# Side-chain substitutions at the interface of a minibinder with RecX

The starting design was a 65-residue minibinder that laid two helices against a largely helical surface of the regulatory protein RecX from *Candidatus* Planktophila dulcis. All structures and binding effects described here were predicted by computation, and none was observed in an experiment.

Target sequence: MKTRGVEDDIAQAVVFRLQETGLVNDREFAAAWATSRHSHKKLSKRIIAGELRQKGVTQEQIDEALDGIDDESEYRVAFDLGFKKYNTMSRLEPDVQIRRIQSLLARKGFNFTIISRVLRELDLVNN

Starting binder sequence: MSERTLERRLAFTEAFIEFQLEIRREIEAGEGGYTAEIVRKNAEFLAELRRQRAQRIEALRRHRA

Folding the sequences together gives this model.
Amino acid sequence: MKTRGVEDDIAQAVVFRLQETGLVNDREFAAAWATSRHSHKKLSKRIIAGELRQKGVTQEQIDEALDGIDDESEYRVAFDLGFKKYNTMSRLEPDVQIRRIQSLLARKGFNFTIISRVLRELDLVNN
Amino acid sequence: MSERTLERRLAFTEAFIEFQLEIRREIEAGEGGYTAEIVRKNAEFLAELRRQRAQRIEALRRHRA
Repeated sequence: MKTRGVEDDIAQAVVFRLQETGLVNDREFAAAWATSRHSHKKLSKRIIAGELRQKGVTQEQIDEALDGIDDESEYRVAFDLGFKKYNTMSRLEPDVQIRRIQSLLARKGFNFTIISRVLRELDLVNN
Repeated sequence: MSERTLERRLAFTEAFIEFQLEIRREIEAGEGGYTAEIVRKNAEFLAELRRQRAQRIEALRRHRA
């Protein structure tokens, strides 16, 4: 008697798992997207958030996906970009160098504090 | 260190100050939507860069002496 009620419980568990699997896949998609865009395309958290919103990811899931990108990681990505750009401009005047690095980093969505920190560090390493 | 290197270091600091002053002018005009934290950081950067400029001017003077 008791063992045949298990089929209904199993059906309910399957529906629950499908919902749960979809939720986990969405979270895993958002996390993988954020990691890939940050690490490979060198985008800031702000730009990545906008991309995820366009894909229909909820704000809660966006915040969760970006939680693994702290301020230091964002700075390191920005610095790598600025350093590479700086090294292509060794013969240019410093005011041109700063304007082009600022423009690049701003287009990638990095804020004033990160851009200023990159410029200061480039000064210390290369001058 | 060469005079050219010392001159480039000073020029970079002066250009960086000018970048920070452009932001300061936007802050004072009420433009750009800068947070209180960014306003504070801008002031801190300017103070630090002005001290650095003084040091780099002196280094250049000592080299040329």

On the binder's first helix, F12, A15, F16 and F19 covered a target surface that included P94, I98 and L119, while R8 and R9 hydrogen-bonded to the target backbone. Binder residues Q20, I23, I38, N42 and F45 gathered around target F112. Further along the second helix, E48 paired with target R120, and Q52 and R56 engaged target D123. Each round made substitutions in the best binder so far, termed the baseline.

## 1. I38→E and R40→A

Both substitutions lay in the second helix, where I38 rested against target F112 and R40 had no lasting contact with RecX. The variant was superior by the score and became the baseline. E38 still lay against target F112, and A40 remained off the interface. Elsewhere, binder R8 and R9 gained hydrogen bonds to the backbone of target S90 and N126, respectively. Glutamate may have preserved packing through its methylene groups while exposing its charge to water, but neither substitution could be credited alone.

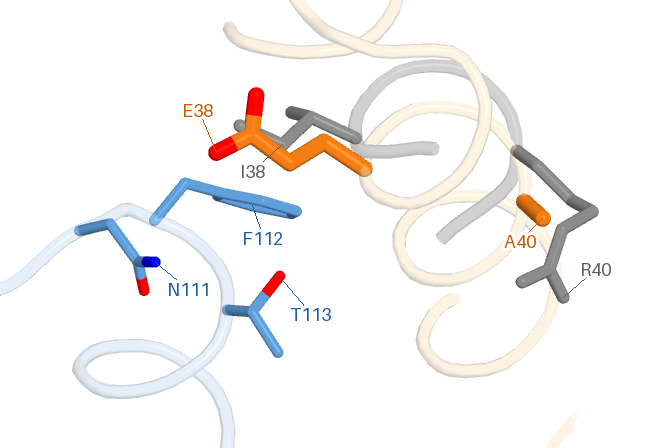
I38→E and R40→A with target N111, F112 and T113, showing old side chains in gray, new ones in orange and target residues in blue. Each close-up shows one of several predicted models, with close polar atoms joined by dashes; the description keeps to bonds found in a majority of the models.

## 2. A15→V

In the first helix, A15 sat against target P94 and D95. With valine there, the design was expected to be a much weaker binder. No reliable binding pose emerged, perhaps because the branched side chain did not fit a space suited to a methyl group.

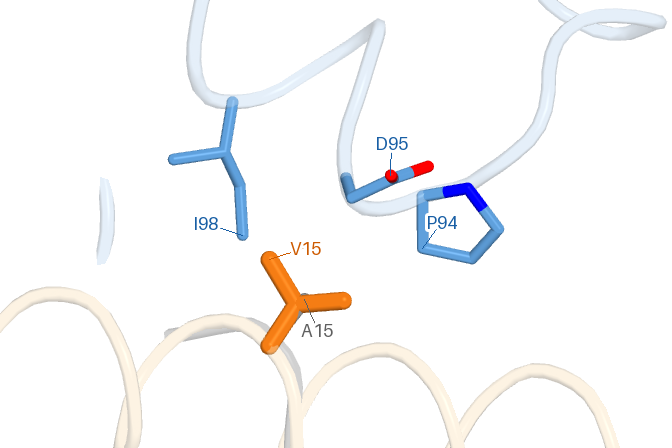
A15→V laid onto the baseline pose, beside target P94, D95 and I98.

## 3. F19→H

Histidine replaced F19, a first-helix residue in contact with target I98, Q102 and L119. The result was inferior by the score. The binder adopted a different pose, with H19 against target W33 and R37. A smaller, more polar ring probably suited the original, largely nonpolar patch less well.

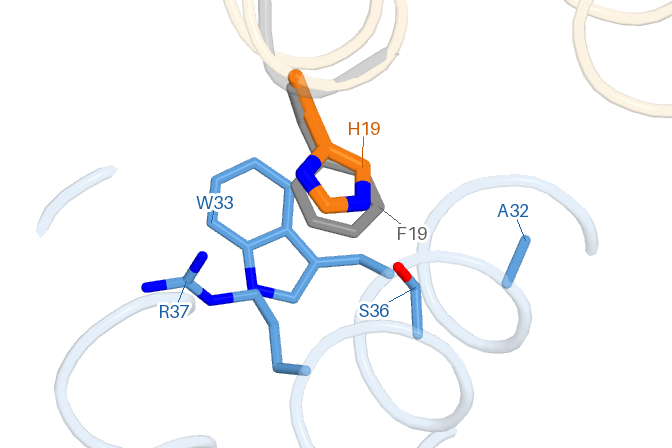
F19→H near target W33 and R37, with the baseline binder laid onto the variant's pose.

## 4. F12→Q and E48→I

F12 in the first helix nestled among target Y86, P94, I98, L122 and D123, while E48 in the second leaned on target R120. Replacing both gave a design far inferior by the score, which could not be placed on RecX with confidence. Loss of aromatic packing, loss of a negative charge beside the arginine, or both may have been responsible.

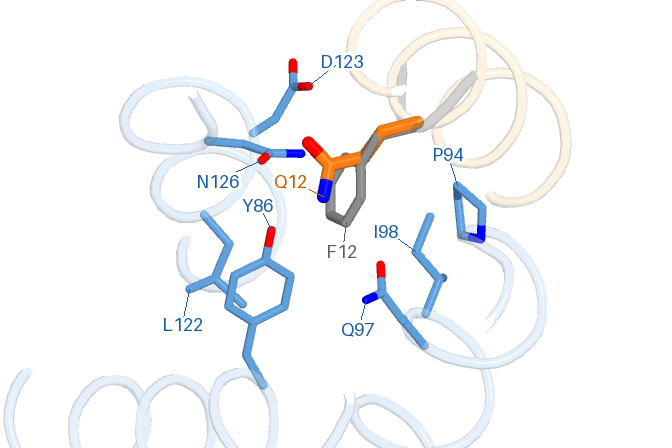
F12→Q laid onto the baseline pose, among target Y86, P94, I98, L122 and D123.

## 5. F12→N and A15→V

This round altered neighbors on the first helix: F12, which reached from target P94 to D123, and A15, which adjoined target P94 and D95. A much weaker binder was expected, and its pose was uncertain. Because A15→V had been damaging alone, the cost of the small, polar asparagine could not be separated out.

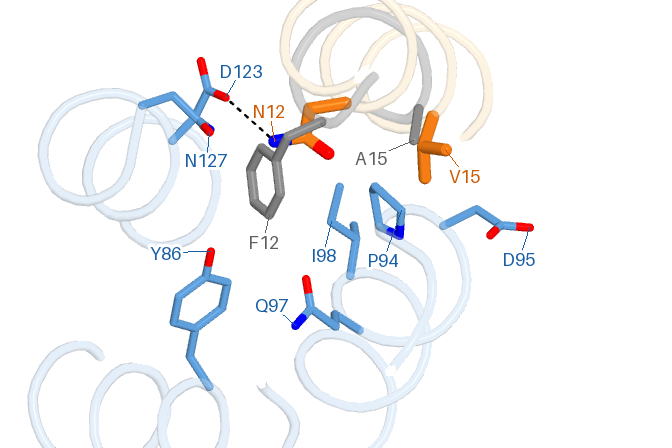
F12→N and A15→V with target Y86, P94, D95, I98 and D123.

## 6. F12→I

Here F12 alone was changed, exchanging the ring beside target P94 and I98 for a branched aliphatic group. By the score, the variant was inferior. The binder shifted to another pose, in which I12 only grazed target D26 and G56. Hydrophobicity alone seemed insufficient, suggesting that the size or flatness of phenylalanine mattered.

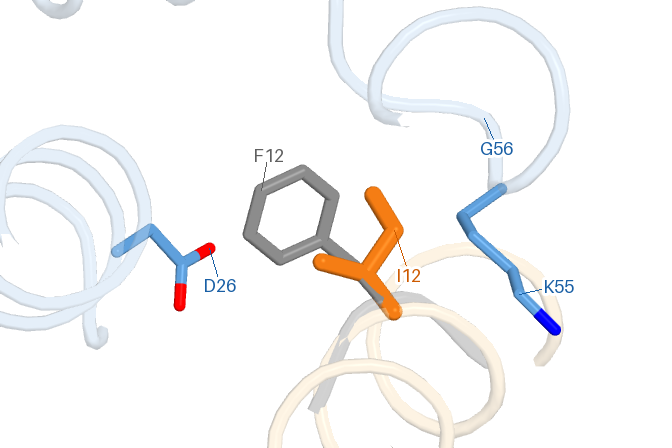
F12→I near target D26, K55 and G56, with the baseline binder laid onto the variant's pose.

## 7. A11→V

A11, in the first helix, lay against target P94. The valine variant proved far inferior by the score and had no well-defined pose. The added bulk may have been hard to accommodate as this particular baseline sat, although the contacts did not establish a cause.

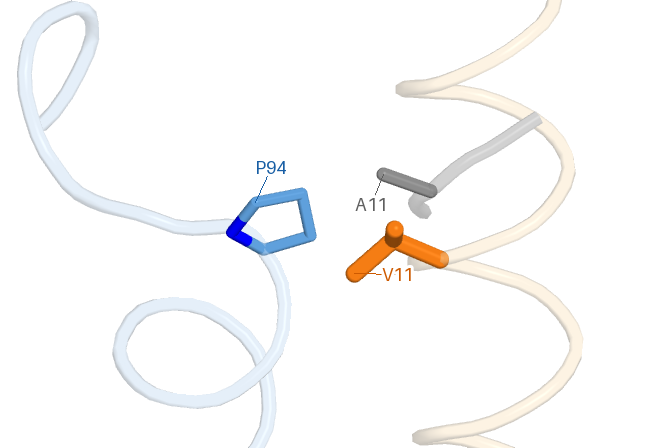
A11→V beside target P94.

## 8. K41→E

This substitution reversed the charge of K41, a second-helix residue that only brushed target F112 and T113. The design was expected to be a much weaker binder. No dependable complex was predicted, and the lysine's marginal contacts did not explain so large an effect.

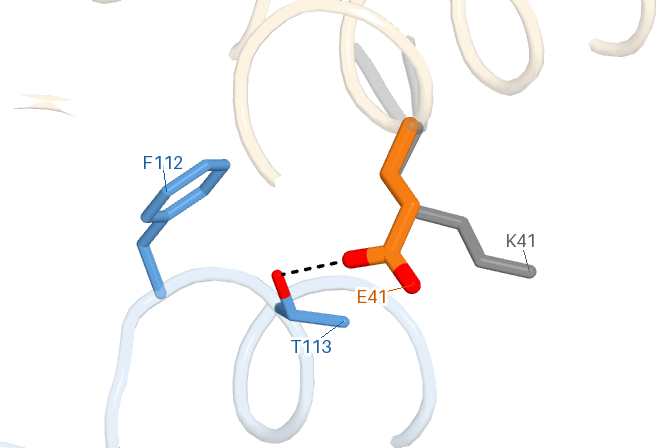
K41→E beside target F112 and T113.

## 9. I23→N

I23, on the first helix, formed part of the cluster around target F112. Asparagine in its place was inferior by the score. N23 kept the contact, but its polar amide was probably a poorer partner for the aromatic ring than the hydrocarbon of isoleucine.

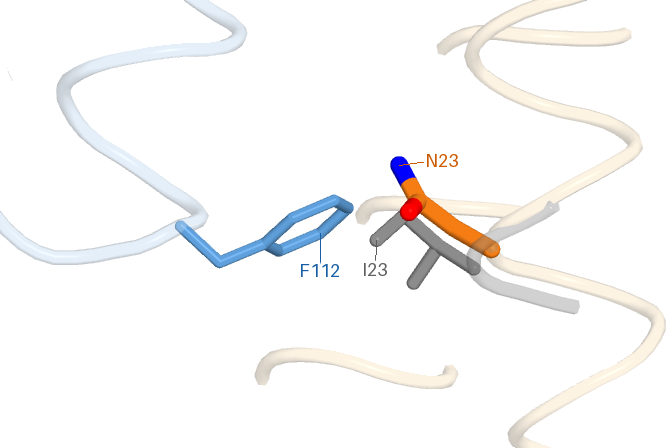
I23→N beside target F112.

## 10. F19→L and F45→M

Before substitution, F19 on the first helix met target I98, Q102 and L119, and F45 on the second met target S116 and R117. The new pair was far inferior by the score, leaving the pose unresolved. Both replacements were hydrophobic, which pointed to a need for aromatic shape or bulk at one or both positions.

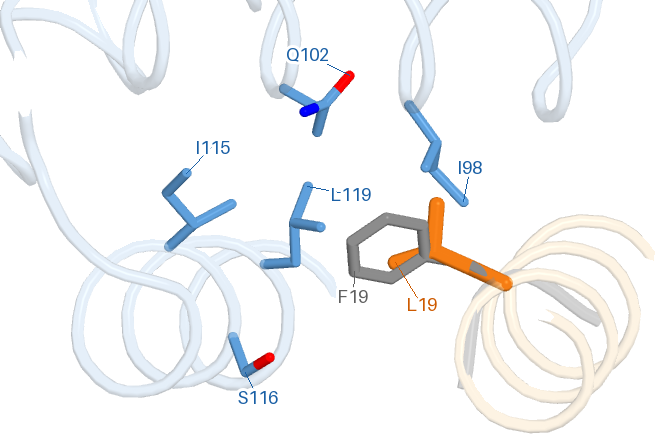
F19→L laid onto the baseline pose, with target I98, Q102, I115 and L119.

## 11. Y34→H

Y34 reached target F112 from the loop between the binder's helices. Histidine was expected to make the design a weaker binder. The variant lacked a convincing pose, possibly because the smaller ring covered the target's phenylalanine less effectively.

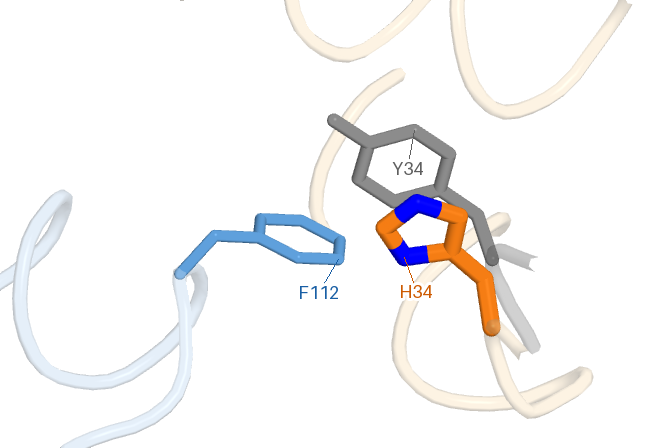
Y34→H beside target F112.

## 12. Q20→L and K41→D

Q20, in the first helix, contacted target F112 and hydrogen-bonded to target S116, whereas K41, in the second, lay at the fringe of target F112 and T113. Together the substitutions were expected to give a stronger binder, and both entered the baseline.

L20 stayed against target F112 without the serine hydrogen bond, and D41 formed a hydrogen bond to target T113. Binder F19 also gained contact with target F112, while R8 lost its bond to the backbone of target S90. More nonpolar cover for the ring and a well-placed short carboxylate may have outweighed the losses. Given the result of K41→E, negative charge alone was an unlikely explanation.

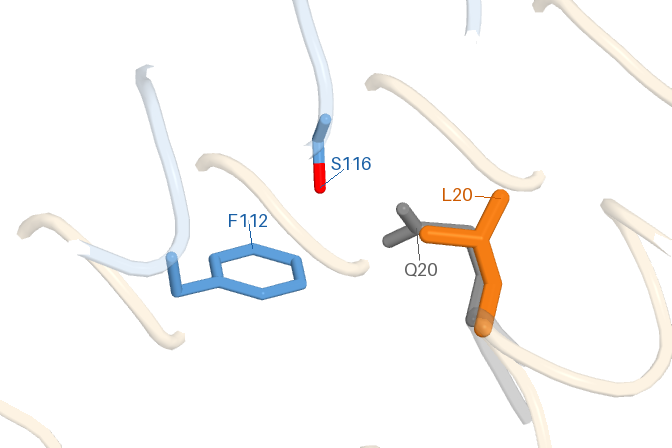
Q20→L beside target F112 and S116.

## 13. A11→V

The substitution from round 7 was repeated on the new baseline, where A11 made only glancing contact with target P94. This time it was superior by the score and was carried forward. V11 packed against the proline, as did binder R8, and both R4 and R8 formed salt bridges with target E93. Binder F12 lost contact with target Y86 and L122, and T13 lost a hydrogen bond to target D123.

Valine plausibly filled a gap that had opened after round 12. In the earlier baseline, alanine had already been in contact with the proline, which may explain the opposite outcomes.

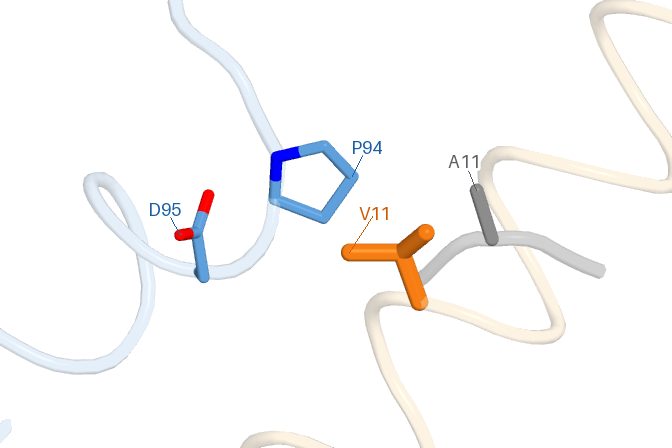
A11→V beside target P94 and D95.

## 14. F12→L and Q52→K

F12 in the first helix now touched target P94, I98 and D123, and Q52 in the second hydrogen-bonded to the same aspartate. The doubly substituted design was expected to be a much weaker binder, and no trustworthy pose was found. Lysine could in principle pair with aspartate, so loss of the ring was a plausible cause, though not an isolated one.

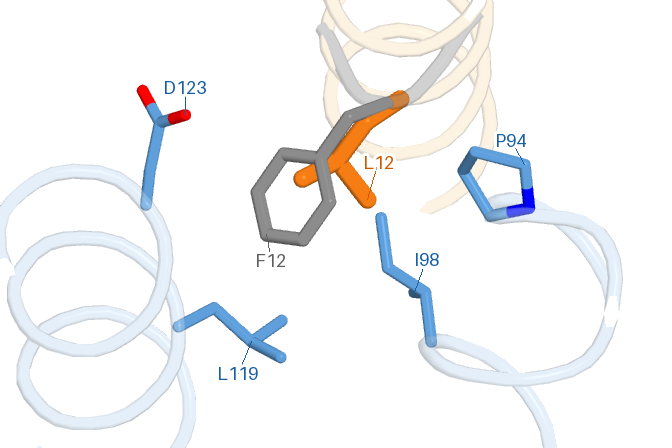
F12→L laid onto the baseline pose, with target P94, I98, L119 and D123.

## 15. E38→D and Q52→E

On the second helix, E38 bordered target F112 and Q52 held its hydrogen bond to target D123. By the score, this combination was far inferior. D38 retained its contact, and E52 formed a salt bridge with target R120 but sat close to the negative charge of target D123. Binder F45 also lost its packing against target R120. Repulsion may have outweighed the new salt bridge, although the shorter side chain at position 38 could have contributed.

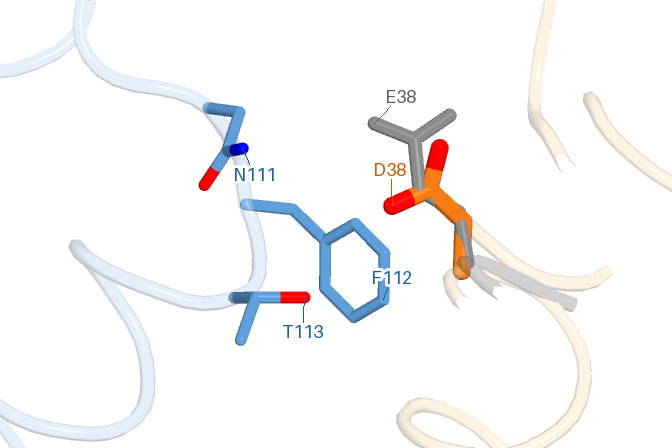
E38→D beside target N111, F112 and T113.

## 16. F16→L and R56→L

Leucine replaced both F16, which lay across target S116, L119 and R120 from the first helix, and R56, which paired with target D123 from the second. The expectation was a much weaker binder, with no settled pose. The substitutions removed a broad ring and a complementary charge at once, and either loss might have been decisive.

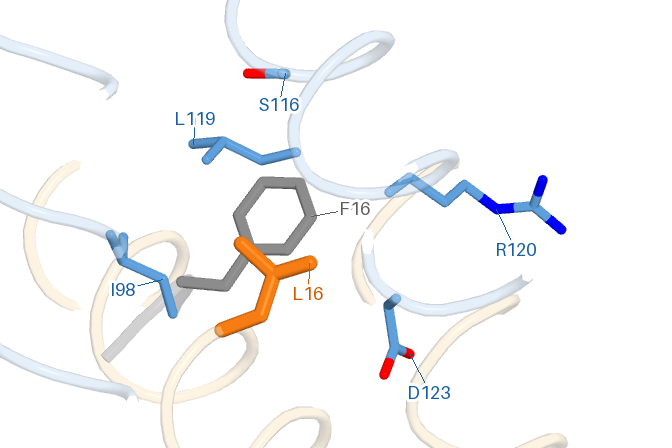
F16→L with target S116, L119, R120 and D123.

## 17. F12→L and E38→S

This round changed F12, against target P94, I98 and D123, together with E38, against target F112. The variant was far inferior by the score, and its placement remained uncertain. The result agreed with the other replacements of F12, but reduced packing from the short serine could not be excluded.

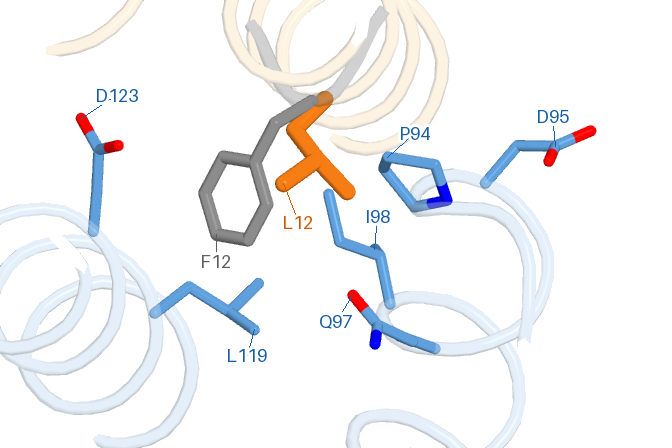
F12→L laid onto the baseline pose, near target P94, D95, I98 and D123.

## The final design and the preferences of RecX

The best design was that of round 13, which carried A11→V, Q20→L, I38→E, R40→A and K41→D. It was far superior to the starting design by the score, and its interface was predicted with confidence.

Final binder sequence: MSERTLERRLVFTEAFIEFLLEIRREIEAGEGGYTAEEVADNAEFLAELRRQRAQRIEALRRHRA

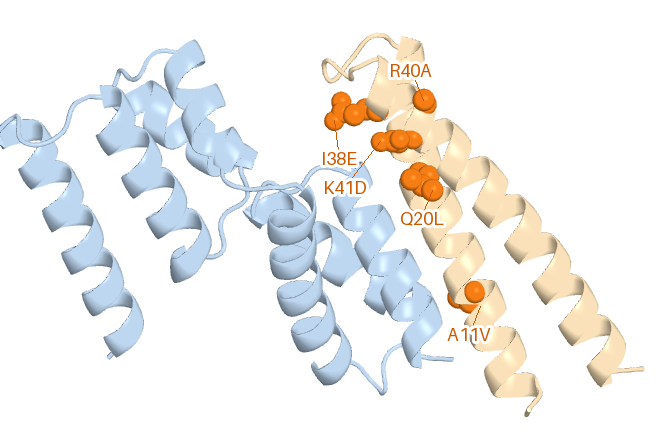
The final complex, with the target in pale blue, the binder in pale orange and side chains that differ from the start as orange spheres.

The predictions favored an aromatic core of binder F12, F16, F19 and F45 over the target surface around P94, I98, S116, L119 and R120. The evidence was most direct for F12 and F19, as the others were changed only in pairs. Beside target P94, they favored alanine at binder position 15, and valine at 11 only once L20 and D41 were present. Around target F112, the preferred binder had nonpolar I23 and aromatic Y34, along with L20, E38 and a D41 that hydrogen-bonded to target T113, although these last three were never tested singly.

At the edges, the favored design matched the target's charges, with binder R4 and R8 facing target E93, E48 facing target R120, and R56 and the neutral Q52 facing target D123. The predictions disfavored smaller or more polar replacements for the aromatic residues, valine at binder position 15, asparagine at 23, glutamate at 41 and, more tentatively, an acidic side chain next to target D123.